The target is a TPR_REGION domain-containing protein from Bilateria, possibly just one domain of it.

Target sequence: MPIIFKILRVAAEKCSYNGPLWNNIGMCFFSKGKYVAAISCLKKAIYLCPLDWKINFNLGLVHYAMQQYASAYHFFSSAVNLNPRSSIVYMALAVILTSLNDPINARKAYEKAILLDKNSTPQLYLNFALFEAKQGNSDKAMEYLKQFENMKRKNFILPQVCHCLKSLLSKNQNCRYSHRLNSAHVV

Starting minibinder sequence: MFSDDMSDDELLEAFKEFFKEEFGEEVIEMYKEENEGLSDEEVVEEFFENFKEVFGSENLKELLKYFLE

Predicted starting complex, target first:
């Protein structure tokens, strides 16, 4: 084996280990709300493992939490390009497109996420219901909420969010949890 | 040198070397864009305090040993 290939293989193995390490450090900072530190660590991780869609996805999450929606869109798009069969990445893309006031493409991304969803992910249907409610499509919002509720027989994650959504869909009422609805998008 | 009884000042000096090698000036400038009015040294010290808050002094010492040794 040529020495050059051995050196490249050893470098690849070392980069692979440190990439996940930096990713985990970054996500620890993210969980503590230290977003600039999280980004700094995740950028080290992506430099070491540039083709890892999960690191791109995590960078998208941090930028989204900082309300840097254009940056979040960039990283979620990169994650889609690296793993085009991931339902969760399309859901994240849909959430960010909603934040960028692009509801046409947000709906397309939600529909793609449903098409790819092999596990009947409840959060996807809740997020899509919230999206359609924001667009004024009460019938579609109720349809997706019903699908979410059919999946809930094991656990309800956010009963207050579900109650607030039902109140919004029945009319133009003052929901005390409207801020929680806006922050209920979970990727 | 990493000893069992390193002072906070000694740990900070090791952290400054680690920061220079792993993050550098680009990270300082990015941090200043979000946190106005800080000197370069103050940015590095805030990173040091953030690392200590997340990991604790003992785990931070082990992390620094891993990257500097």

All structures and effects described here come from computation, and none was measured in an experiment.

Q: The starting design is the first template, the best design so far against which each variant is compared. It has no reliable placement on the target, so its contacts are unknown. What does Glu53→Lys in the binder's third helix do?

A: Computed binding goes down, and the placement stays uncertain. The charge reversal may be responsible, but no contacts can confirm that.

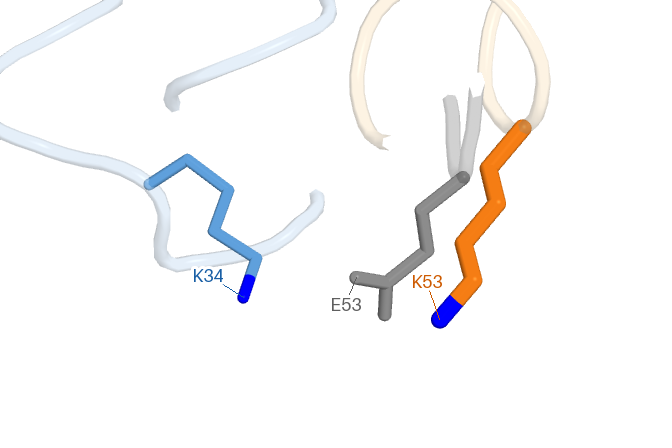
Glu53→Lys near target Lys34, with the old side chain gray, the new one orange and the target blue. Here and below, any dashes link polar atoms that lie close in one sampled model; the discussion ignores those that don't recur across predictions.

Q: Binder Glu22, in the first helix, has no established partner. How does Glu22→Asp compare?

A: The edit is predicted to be tolerated, without benefit, and is not kept. It shortens the side chain while preserving its charge, and the docking remains unresolved.

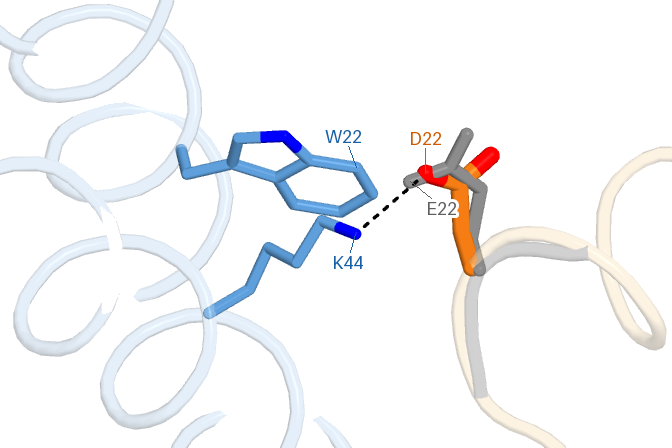
Glu22→Asp with target Trp22 and Lys44.

Q: What about Glu34→Asp in the binder's second helix, where contacts are also unknown?

A: Computed binding is about the same, so the template stays. With neither design firmly placed, this says little about the length needed here.

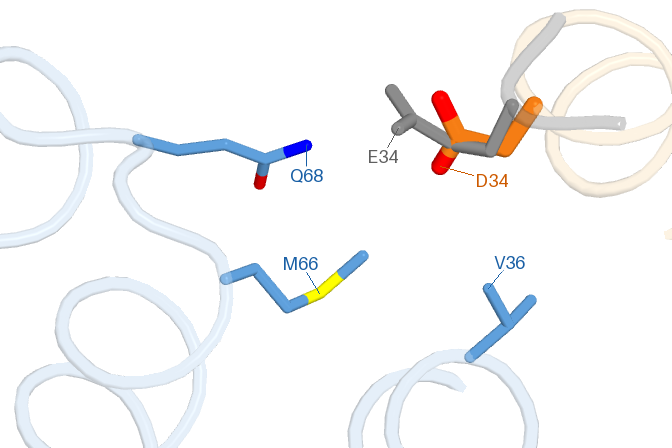
Glu34→Asp with target Val36, Met66 and Gln68.

Q: Returning to binder Glu53, still without known partners, what follows from Glu53→Asp?

A: Predicted binding hardly moves, and the edit is set aside. Since Lys fared worse, charge may matter more than length, though the uncertain placement makes this tentative.

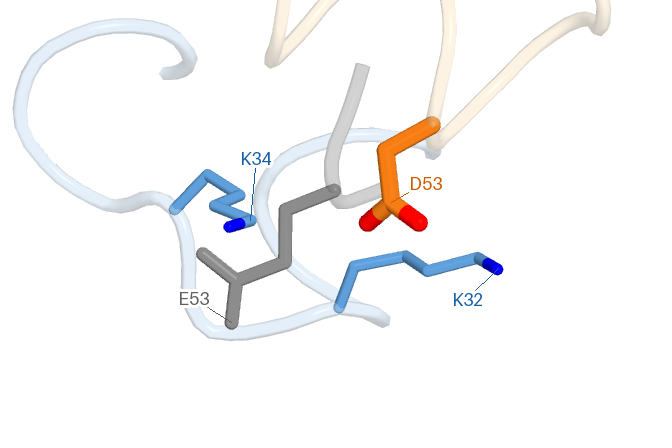
Glu53→Asp with target Lys32 and Lys34.

Q: Glu22→Ile puts a branched hydrocarbon in the binder's first helix, replacing an acid with no defined contacts. What happens?

A: This variant is expected to be a weaker binder and has no dependable docking either. Asp was tolerated, so losing the negative charge is a plausible cause.

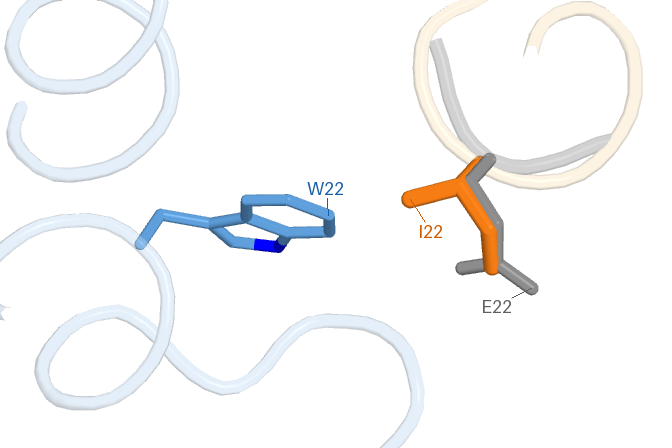
Glu22→Ile near target Trp22, with the old binder overlaid on the new pose.

Q: Binder Asp9, early in the first helix, has no assigned contacts. What is the effect of Asp9→Glu?

A: Computed binding is essentially unchanged, and the edit is dropped. The slightly longer acid leaves the binder's position unsettled.

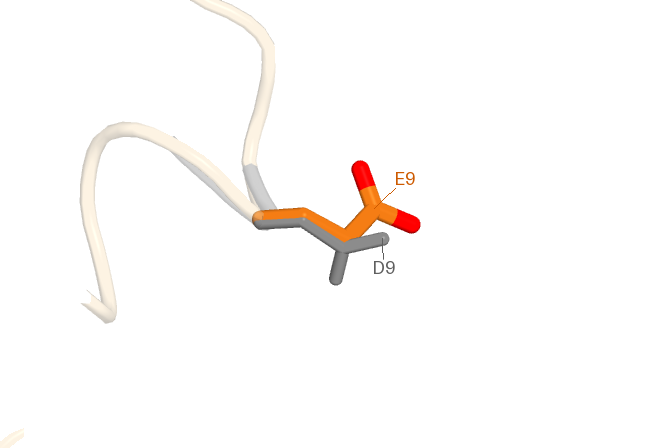
Asp9→Glu, with the old binder overlaid on the new pose and no target residue close enough to draw.

Q: Phe51→Ile removes an aromatic ring of unknown role from the binder's third helix. How does it fare?

A: It is predicted to bind worse. Ile offers less hydrophobic surface and suits helices only moderately, but no trustworthy contacts are available to explain the result.

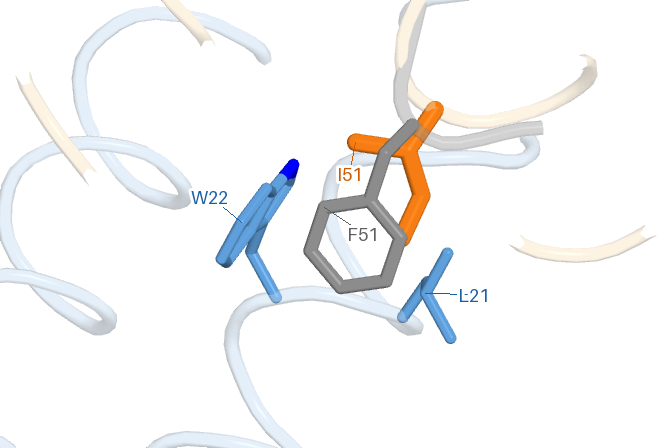
Phe51→Ile near target Leu21 and Trp22, with the old binder overlaid on the new pose.

Q: Binder Phe67, in the fourth helix, likewise has no established partners. What does Phe67→Ala do?

A: The edit is predicted to be damaging. The docking is still uncertain, so the lost ring could have served either the interface or the binder's own core.

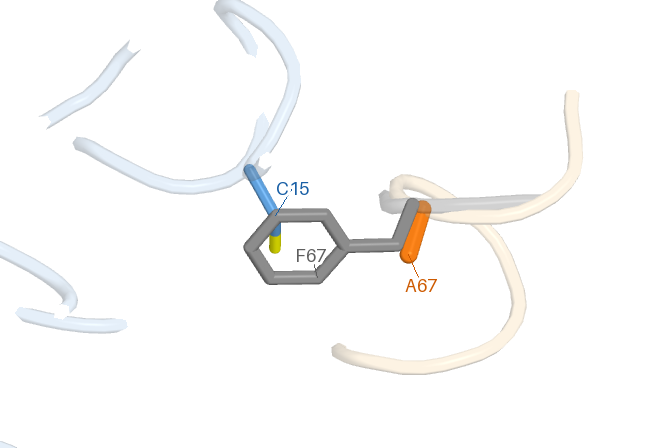
Phe67→Ala near target Cys15, with the old binder overlaid on the new pose.

Q: What comes of Phe55→Leu in the binder's third helix, another ring without defined contacts?

A: Computed binding goes up, and this variant becomes the template. The binder now has a credible position on the target, yet Leu55 makes no consistent contact with it. The benefit may be indirect, perhaps from a smaller hydrophobic side chain letting the helices settle differently.

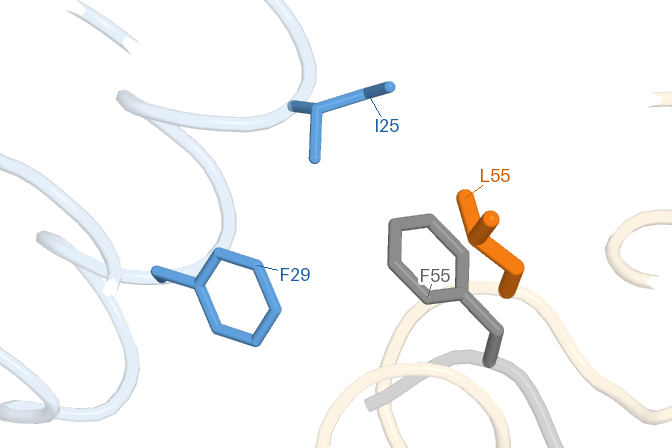
Phe55→Leu with target Ile25 and Phe29.

Q: In the new template, Tyr66 in the fourth helix rests against target Tyr17 and Asn18 and hydrogen-bonds to Asn18. What does Tyr66→Val change?

A: It is predicted to destabilize the complex greatly, and the binder's placement becomes unreliable again. Val is short and has no side-chain hydrogen-bonding group, so it probably replaces neither the ring's packing nor its polar contact. This variant cannot separate those losses.

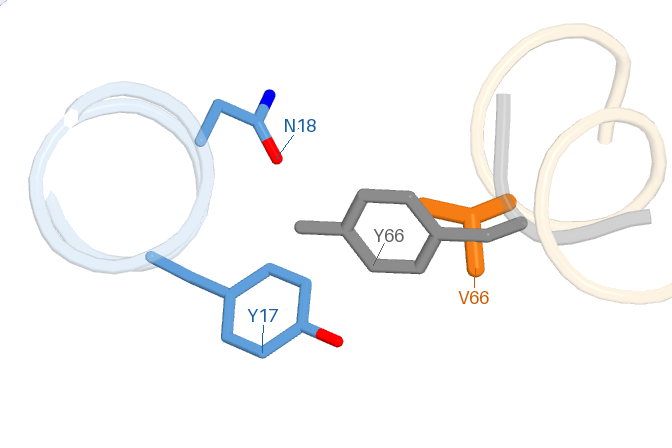
Tyr66→Val with target Tyr17 and Asn18.

Q: Binder Phe47, in the third helix, lies against target Ala37. What is the result of Phe47→Tyr?

A: The variant is expected to be a much stronger binder and becomes the template. Tyr47 keeps the Ala37 contact, and also touches and hydrogen-bonds to target Ser40. Binder Met30 shifts from target Val36 toward Ser40, while binder Val27 loses its packing against that serine. The added hydroxyl likely gives Ser40 a polar partner without sacrificing the ring's fit.

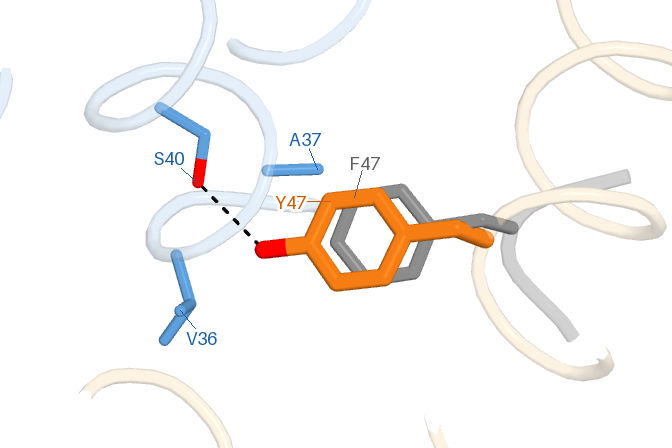
Phe47→Tyr with target Val36, Ala37 and Ser40.

Q: Binder Met30, in the second helix, now contacts target Ile39 and Ser40. How does Met30→Leu perform?

A: Computed binding goes down, so Met stays. Leu30 touches target Val36 instead. Binder Val27 regains Ser40, but binder Phe23 loses target Lys44. The long, flexible Met probably reaches along this target helix in a way that branched Leu cannot.

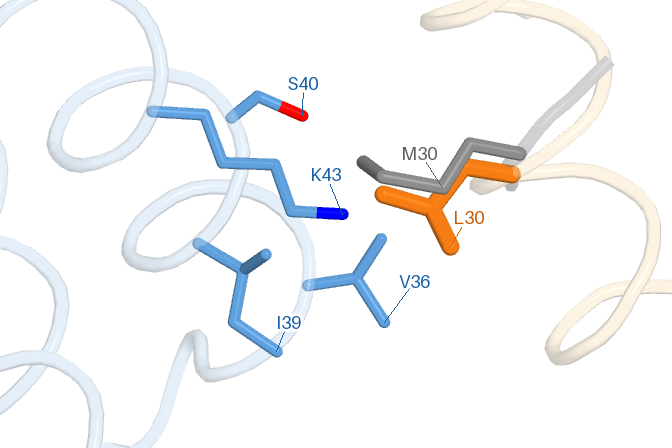
Met30→Leu with target Val36, Ile39, Ser40 and Lys43.

Q: Binder Glu22 now lies against target Trp22 and Lys44, forming a salt bridge and a backbone hydrogen bond with the lysine. What does Glu22→Met do?

A: It is predicted to bind far worse, and the docking is no longer dependable. Met has similar reach but cannot pair with a positive charge. A need for an acid would also fit the earlier Asp and Ile results, although those came from a poorly placed template.

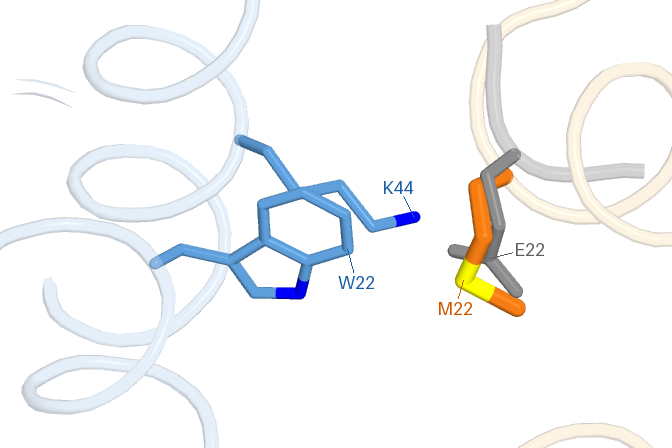
Glu22→Met with target Trp22 and Lys44.

Q: Binder Val27, in the second helix, only grazes target Ser40. What follows from Val27→Asp?

A: The edit is predicted to be advantageous and is carried into the template. Asp27 hydrogen-bonds to Ser40. Binder Glu26 gains a salt bridge to target Lys43, and binder Met30 regains Val36. Meanwhile binder Asn50 loses target Phe29 and Lys34, and binder Phe51 loses Ile25. The new polar contacts apparently outweigh the lost packing.

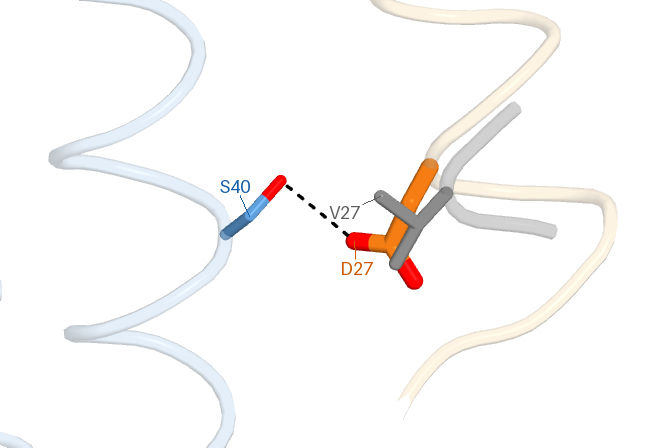
Val27→Asp with target Ser40.

Q: Binder Tyr31, also in the second helix, leans on target Val36. How does Tyr31→Met compare?

A: Computed binding stays about level, so Tyr remains. Met31 still touches Val36, and binder Asn50 recovers its contact with target Lys34. Either side chain seems to supply enough nonpolar surface here.

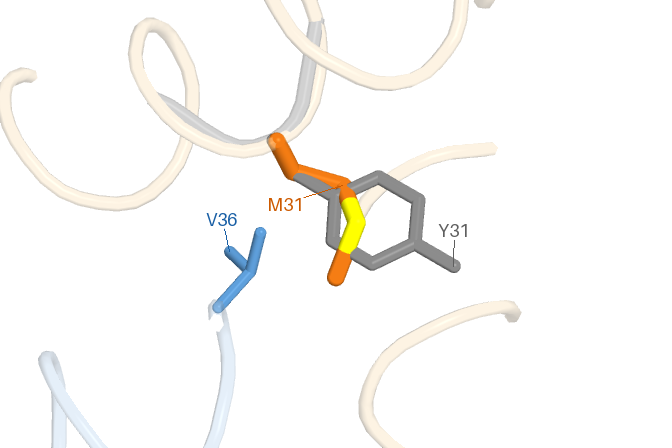
Tyr31→Met with target Val36.

The best design overall carries Phe55→Leu, Phe47→Tyr and Val27→Asp. It is predicted to bind far better than the start, with a well-defined modelled interface.

Final sequence: MFSDDMSDDELLEAFKEFFKEEFGEEDIEMYKEENEGLSDEEVVEEYFENFKEVLGSENLKELLKYFLE

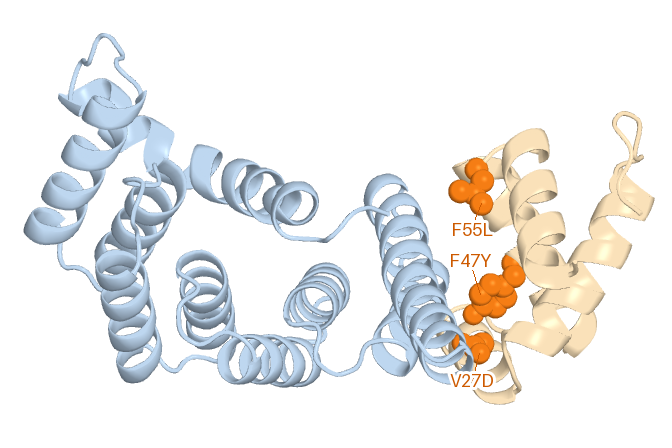
The final complex, with the target pale blue, the binder pale orange and the side chains that differ from the start as orange spheres.

For this target, the predictions favor hydrogen-bonding partners for its Ser40, supplied by binder Tyr47 and Asp27, with flexible Met30 lying across target Val36, Ile39 and Ser40. Binder position 31 accepts either Tyr or Met against Val36.

They also favor acids facing the target's lysines: Glu22 with Lys44, Glu26 with Lys43 and Glu53 with Lys34. The evidence is strongest at binder position 22.

The remaining surface is modelled with large, mostly hydrophobic partners. Binder Tyr66 covers target Tyr17, Asn18 and Leu21 and hydrogen-bonds to Asn18, Phe67 meets target Leu21 and Trp22, and Phe51 meets target Phe29. Binder Phe18, Phe23, Val54 and Leu63 add packing but were not varied. Leu is preferred to Phe at binder position 55, apparently indirectly.

The predictions argue against a hydrophobic residue at binder position 22, Leu at 30 and Val at 66. Less firmly, because those variants were never reliably placed, they also disfavor Ile at 51, Lys at 53 and Ala at 67.